A phenylalanine on a helix near the target's C terminus lay at the heart of this binding site, beside a loop bearing two isoleucines and surrounded by polar and charged residues. The target was the methylated-DNA–[protein]-cysteine S-methyltransferase of Mucispirillum, and the binder was a 64-residue helical minibinder. All structures and binding outcomes described here were computed, and none was measured.

Target sequence: MKLYYYTYKTIIGNLNITSDNFYIRYISFGKYHQYNNMFKETEIINNAFMQIDEYLNGRRKIFSINIKYEGTLFQQKVWKALLNIPYGSIISYKELAEKVFSPKAYRAAGSACGQNPLPVIIPCHRVIHSNGSISGYAFGKEIKTFLLNLEKNSHI

Starting binder: MSRTVRRFAAQLEKVAKAGDIEEMETLLKFMERFVDEDENERDRRIVRRYIKILRRAIRRERRQ

A model of the two together, with the target as the first chain:
């Protein structure tokens, strides 16, 4: 399968966007390490970046981006449930586990959040501990804190 | 200056006006990372200036 990637500078770091010919497949921050993929700013990558940039600047709350993700059945259930968390809302890992009909599997739901292939677009940052603490984000606590504050301030 | 630097300036103004120490410290970390990683010396110099402003704003808020 042929994949394309491009890297954008943002106020929260270098944003890497990976696509096939039709779907956005991966989002990551920092150095890009998948050397097999073709460095190319495709039209669908550029469109995704424009929407993410609008979101980071508080001008967009909802994405209209064609995404495709692959994973275990459980992971896909978790990521689908994450997509239903509205902008400016938060839930706990326990509540997330309940939404995927595995109420005792909150650690597994947390692990699936950490394996999210499309952070920002799939809003794993909207899930926090029941005690309100913010921990566990694949690309650093400061990015999660920024996204939560961005959405809180725009919610008012 | 680049788009990212303009965005840092706008975000600095916003968080300093709000006086939210957590937001200011978060932005400070992003600016420090930018200075460490970016290759454009003009942009790095501008952002270093923003870092100084932001550190002063944080100190002011901690006193009050």
């Amino acid at each position: 399968m042929k994949l394309y990637y491009y890297t954008y500078k943002t106020i929260i770091g270098n944003l890497n966007i990976t696509s096939d010919n039709f779907y956005i497949r991966y989002i990551s921050f920092g150095k890009y390490h998948q050397y097999n993929n073709m460095f190319k700013e495709t039209e669908i990558i550029n469109n995704a970046f424009m929407q993410i940039d609008e979101y980071l600047n508080g001008r967009r709350k909802i994405f209209s981006i064609n995404i495709k993700y692959e994973g275990t059945l459980f992971q896909q259930k978790v990521w689908k449930a994450l997509l239903n968390i509205p902008y400016g809302s938060i839930i706990s890992y326990k509540e997330l586990a309940e939404k995927v009909f595995s109420p005792k599997a909150y650690r597994a739901a947390g692990s699936a959040c950490g394996q999210n292939p499309l952070p920002v677009i799939i809003p794993c940052h909207r899930v926090i501990h029941s005690n309100g603490s913010i921990s566990g984000y694949a690309f650093g606590k400061e990015i999660k804190t920024f996204l939560l504050n961005l959405e809180k301030n725009s919610h008012i | 200056m680049s788009r990212t630097v303009r965005r840092f300036a706008a975000q600095l103004e916003k968080v300093a006006k709000a006086g939210d120490i957590e937001e200011m410290e978060t932005l400070l970390k992003f600016m420090e990372r930018f200075v460490d990683e970016d290759e454009n010396e003009r942009d790095r110099r501008i952002v270093r200036r923003y870092i100084k402003i932001l550190r002063r704003a944080i100190r002011r808020e901690r006193r009050q």

Each variant was made from the best design so far, called the parent sequence. The first put glutamine in place of Arg7, in the binder's first helix, and valine in place of Thr26, in its second. Arg7 had formed a salt bridge with target Asp53 and a hydrogen bond to Asn57, while Thr26 had rested against target Glu142 and Phe146. Predicted binding improved, and both mutations were carried forward. Gln7 hydrogen-bonded to Asp53, and Val26 met target Glu142 and Thr145, although binder Arg33 lost its salt bridge to Glu142. Removing a positive charge near target Arg59 may have helped, but neither mutation was tested alone.

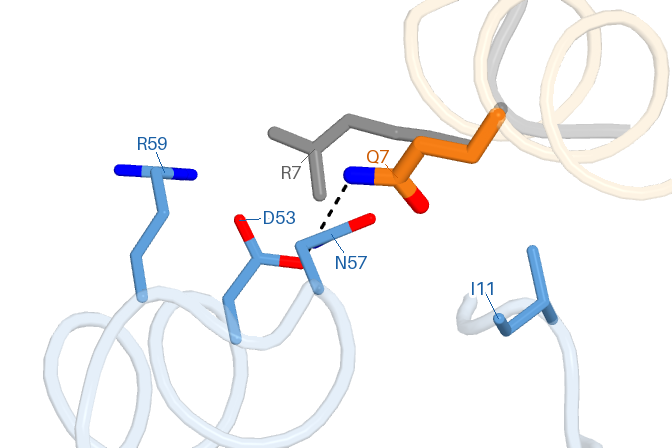
Glutamine (orange) in place of Arg7 (gray), with target Ile11, Asp53, Asn57 and Arg59 in blue. Throughout, dashed lines are the polar contacts of just the one model drawn; a bond that most other predictions lack is treated as absent in the text.

Next came tyrosine in place of Gln7, the partner of target Asp53 and Asn57. Computed binding went down sharply. The ring lay against target Ile11 instead, and binder Phe8 lost its own contact there, suggesting that tyrosine both abandoned the polar patch and competed with its neighbor.

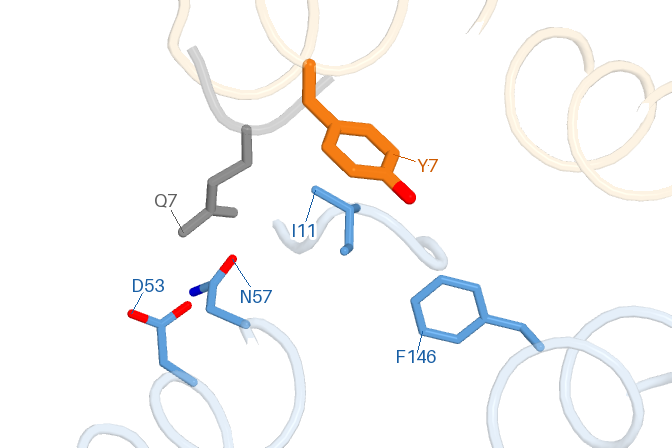
Tyrosine in place of Gln7, with target Ile11, Asp53, Asn57 and Phe146.

In the second helix, tyrosine in place of Glu22 was paired with asparagine in place of Glu23. Glu22 had touched target Thr145, while Glu23 had touched target Asn149 and hydrogen-bonded to Asn153. This variant was predicted to bind far worse. Tyr22 hydrogen-bonded to Thr145 and Asn23 to Asn149, but the link to Asn153 was gone. The shorter reach, the bulky ring or the lost charges could have been responsible.

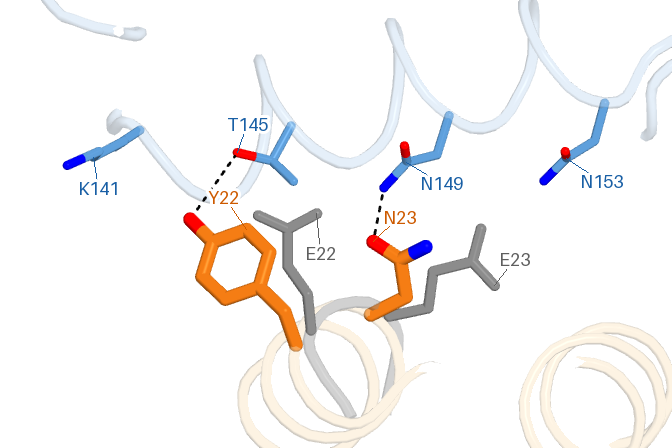
Asparagine in place of Glu23 and tyrosine in place of Glu22, with target Thr145, Asn149 and Asn153.

Another variant combined arginine in place of Lys29, histidine in place of Arg33 and aspartate in place of Glu39. Lys29 had leaned on target Glu142, Arg33 had grazed target Ile12 and Glu142, and Glu39, in a loop, had lacked a regular partner. Predicted affinity was lower. Arg29 and Asp39 formed salt bridges with target Glu142 and Lys9, respectively, whereas His33 made no lasting contact. Losing the long, positive Arg33 perhaps outweighed those gains.

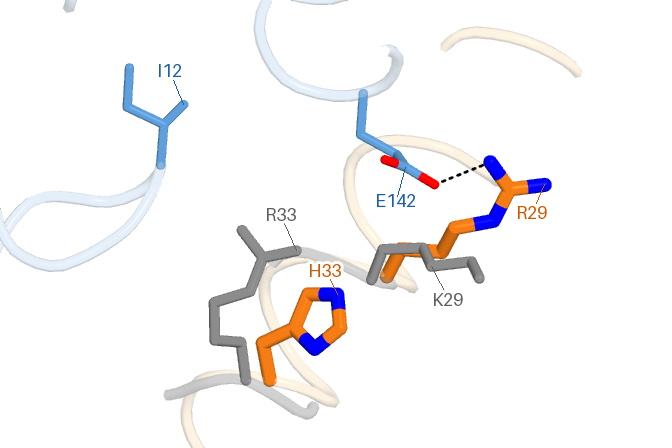
Arginine in place of Lys29 and histidine in place of Arg33, with target Ile12 and Glu142.

Phenylalanine in place of Glu23 and alanine in place of Val26 altered the side chains facing target Asn149 and Asn153, and Glu142 and Thr145, respectively. Predicted binding was greatly reduced. The binder could not be placed reliably on the target, so no contacts were available to explain why.

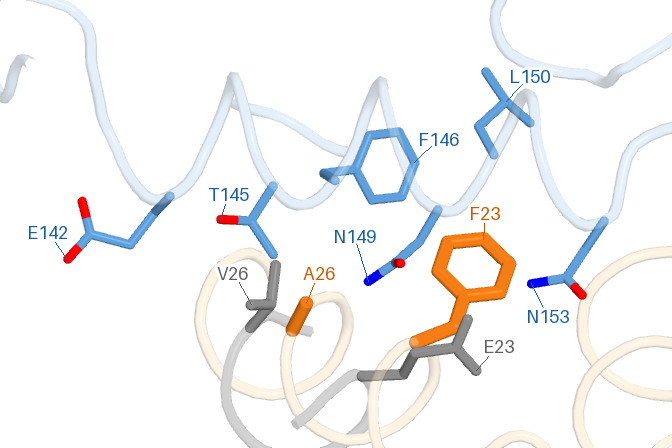
Phenylalanine in place of Glu23 and alanine in place of Val26, with target Glu142, Thr145, Phe146 and Asn149.

Leucine in place of Phe8 changed a first-helix residue that lay against target Ile11. The variant was inferior by the score. Leucine still reached Ile11, but probably covered it less well than the broad aromatic ring had.

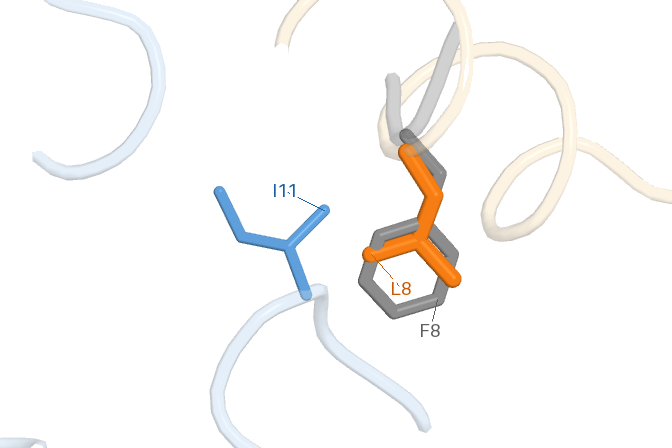
Leucine in place of Phe8, with target Ile11.

Glutamine in place of Glu22 came with lysine in place of Val26. Both old residues had touched target Thr145, and Val26 had also met Glu142. Computed binding fell steeply, and no dependable arrangement of the complex emerged. A long, charged lysine may have fitted poorly where compact valine had sat, though its effect was not isolated.

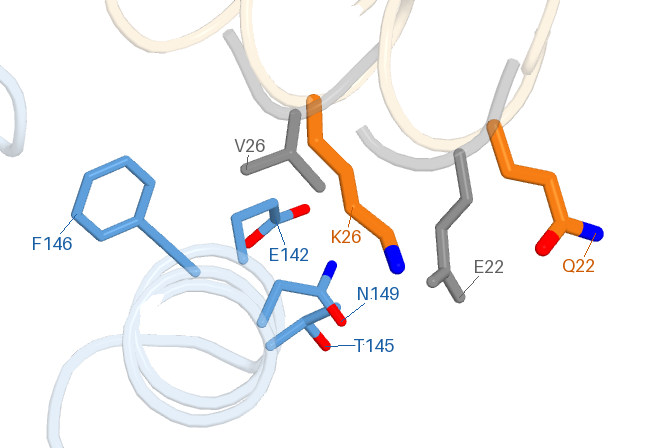
Lysine in place of Val26 and glutamine in place of Glu22, with target Glu142, Thr145, Phe146 and Asn149.

In the third helix, arginine went in place of Lys52, which had no persistent contact with the target. Predicted binding was essentially unchanged. Arginine found no partner either, as expected for a conservative swap away from the interface, and it was not kept.

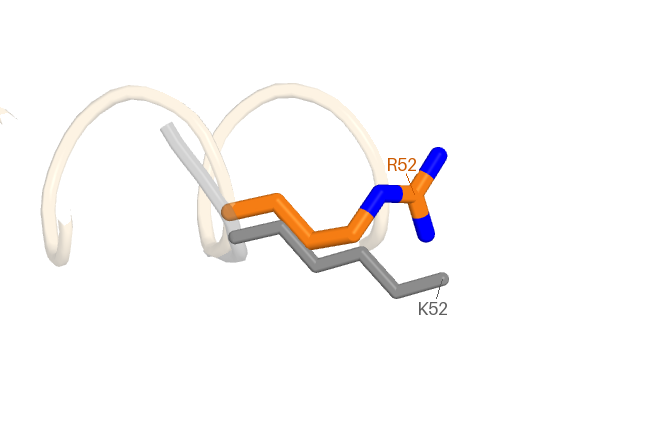
Arginine in place of Lys52, with no target residue near enough to be drawn.

The next variant carried tyrosine in place of Phe8, arginine in place of Glu22 and isoleucine in place of Phe30. Phe8 had touched target Ile11 and Glu22 target Thr145, while Phe30 had spanned target Ile11, Ile12, Glu142, Ile143 and Phe146. Predicted affinity was much lower. Tyr8 added a hydrogen bond to the Ile11 backbone, but Arg22 only brushed the target, and Ile30 retained just Ile12 and Phe146. Binder Thr4 and Val26 also lost contacts, so looser packing overall was a plausible cause.

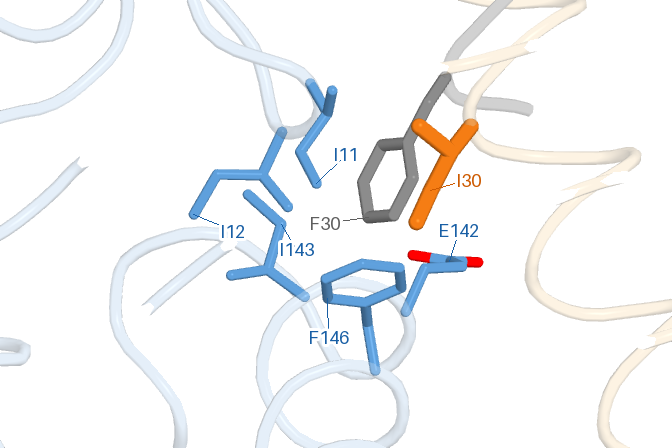
Isoleucine in place of Phe30, with target Ile11, Ile12, Glu142, Ile143 and Phe146.

Glutamate in place of Arg33 reversed the charge of a second-helix residue that had only skimmed target Ile12 and Glu142. This single mutation was predicted to make binding far worse. Glu33 held no stable contact and was probably repelled by Glu142, since charges act even without close packing.

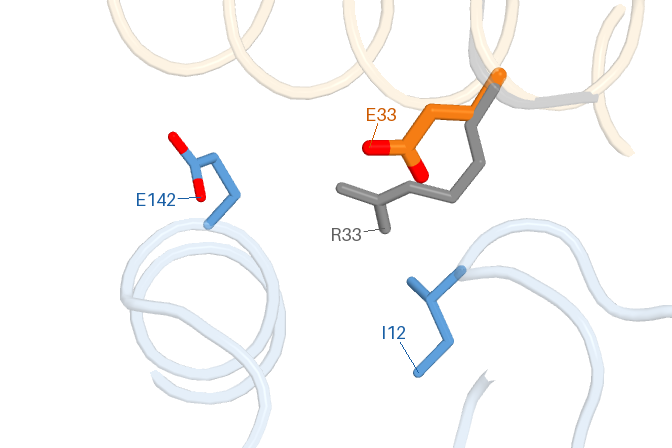
Glutamate in place of Arg33, with target Ile12 and Glu142.

The first helix then received arginine in place of both Thr4 and Gln11. Thr4 had hydrogen-bonded to the backbone of target Lys9 and nestled against Thr10 and Ile11, and binder Gln11 had also touched that isoleucine. The result was far inferior by the score. Arg4 bonded to the Thr10 backbone and Arg11 stayed on Ile11, but binder Gln7 lost its bond to target Asp53, and binder Phe30 left Ile11. The long side chains may have shifted the binder's seating.

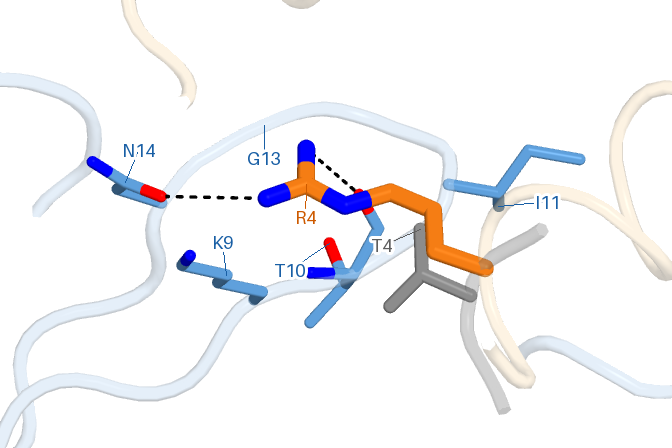
Arginine in place of Thr4, with target Lys9, Thr10 and Ile11.

Valine in place of Thr4, methionine in place of Glu23 and leucine in place of Phe30 were tried together. On the target, Thr4 had held the Lys9 to Ile11 stretch, Glu23 had met Asn149 and Asn153, and Phe30 had bridged the isoleucine loop and the Phe146 helix. Computed binding went up, and this became the parent sequence. Val4 lay against Lys9 and Thr10, Met23 against Phe146 and Asn149, and Leu30 against target Ile12, Glu142 and Phe146. Binder Gln11 also reached Phe146, and binder Arg33 regained its salt bridge to Glu142. Better nonpolar coverage of Phe146 was a likely reason, though no single mutation could be credited.

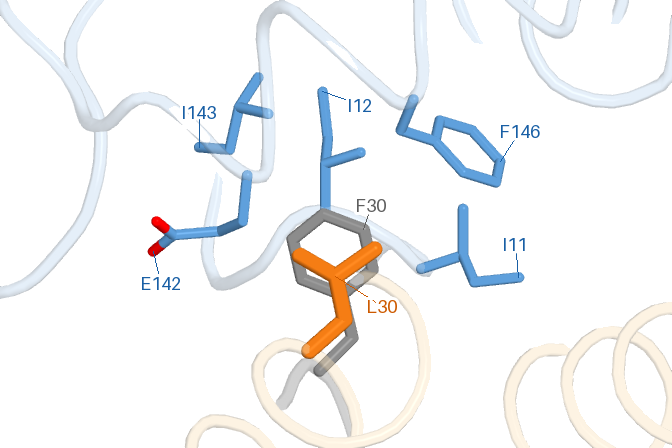
Leucine in place of Phe30, with target Ile11, Ile12, Glu142, Ile143 and Phe146.

Serine went in place of Asp38, a loop residue that had formed a salt bridge with target Lys9. Predicted affinity was higher, and the mutation was kept. Ser38 hardly reached Lys9, but binder Arg3 now touched target Phe49, and binder Arg33 touched target Gly13. Exposed salt bridges often contribute little, and releasing this one may have let the helices settle better.

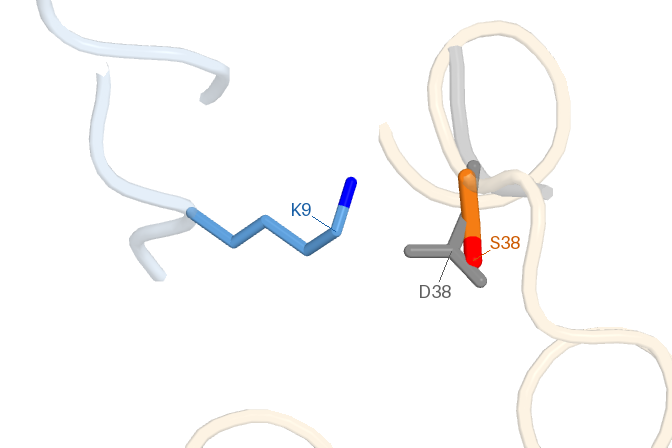
Serine in place of Asp38, with target Lys9.

Arginine in place of Ala10 and alanine in place of Arg63 changed first- and third-helix positions that had lacked consistent target contacts. Computed binding stayed about level, and the parent sequence stood. Arg10 gained a hydrogen bond to target Asn57, perhaps worth little in competition with water, while Ala63 remained out of contact.

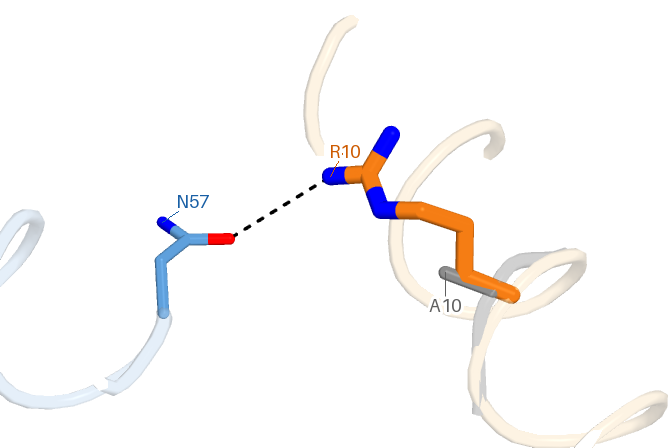
Arginine in place of Ala10, with target Asn57.

Farther along the first helix, arginine went in place of Lys14, which had lightly touched target Asn153. The variant was predicted to bind about as well as the parent sequence and was not adopted. Arg14 hydrogen-bonded to target Asn149, apparently with little net benefit.

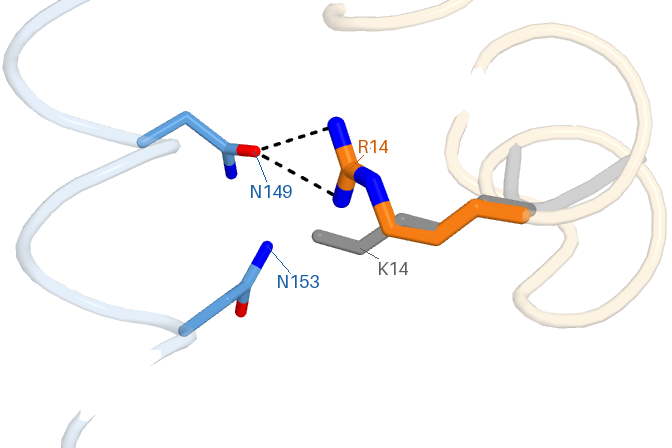
Arginine in place of Lys14, with target Asn149 and Asn153.

Tyrosine in place of Glu22, phenylalanine in place of Met23 and glutamate in place of Arg33 all fell in the second helix. On the target, Glu22 had grazed Thr145, Met23 had covered Phe146 and Asn149, and Arg33 had touched Gly13 and paired with Glu142. Predicted binding was severely reduced. The new rings met the same partners as their predecessors, but Glu33 disengaged, and binder Glu37 lost its hold on target Asn14. The charge reversal, already costly alone, was the likeliest cause, although the rings may have contributed.

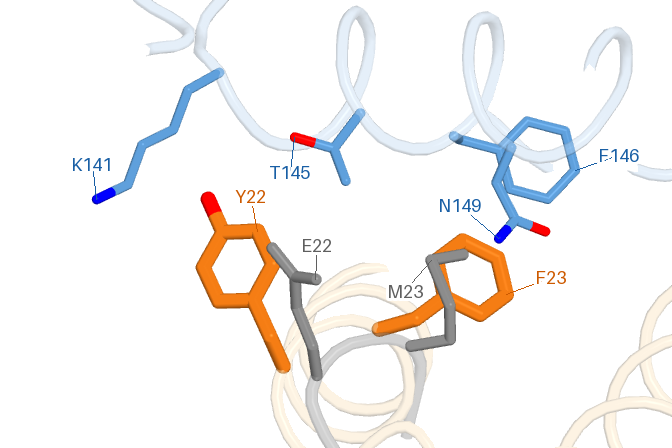
Phenylalanine in place of Met23 and tyrosine in place of Glu22, with target Thr145, Phe146 and Asn149.

The best design overall was the variant that introduced Ser38, which also carried Val4, Gln7, Met23, Val26 and Leu30. It was predicted to bind far better than the starting binder, and its interface was modelled with confidence.

Final binder: MSRVVRQFAAQLEKVAKAGDIEMMEVLLKLMERFVDESENERDRRIVRRYIKILRRAIRRERRQ

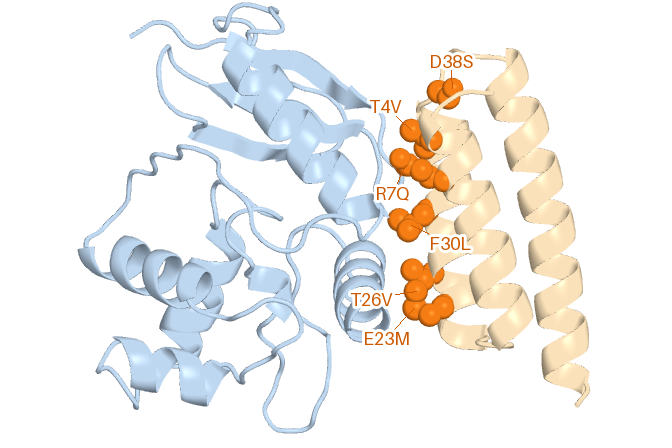
The final complex, with the target pale blue, the binder pale orange and the side chains that differ from the start as orange spheres.

For this target, the predictions favored medium-sized nonpolar side chains around target Phe146, supplied by binder Met23, Val26 and Leu30 with support from Gln11. On the binder's first helix, they favored a compact residue at position 4, glutamine at 7 facing target Asp53 and Asn57, and phenylalanine over leucine at 8 against target Ile11. Binder Arg33 suited target Glu142, while binder Arg3 and Glu37, neither ever varied, held target Asp53 and Asn14, respectively. Serine was preferred to aspartate at binder position 38.

The clearest things to avoid were a negative charge at binder position 33 and tyrosine at 7. Aromatic rings at 22 or 23, alanine or lysine at 26, isoleucine at 30 and arginines at 4 and 11 also fared poorly, though only tested in combinations. Extra hydrogen bonds or salt bridges at the rim were not enough to raise predicted affinity.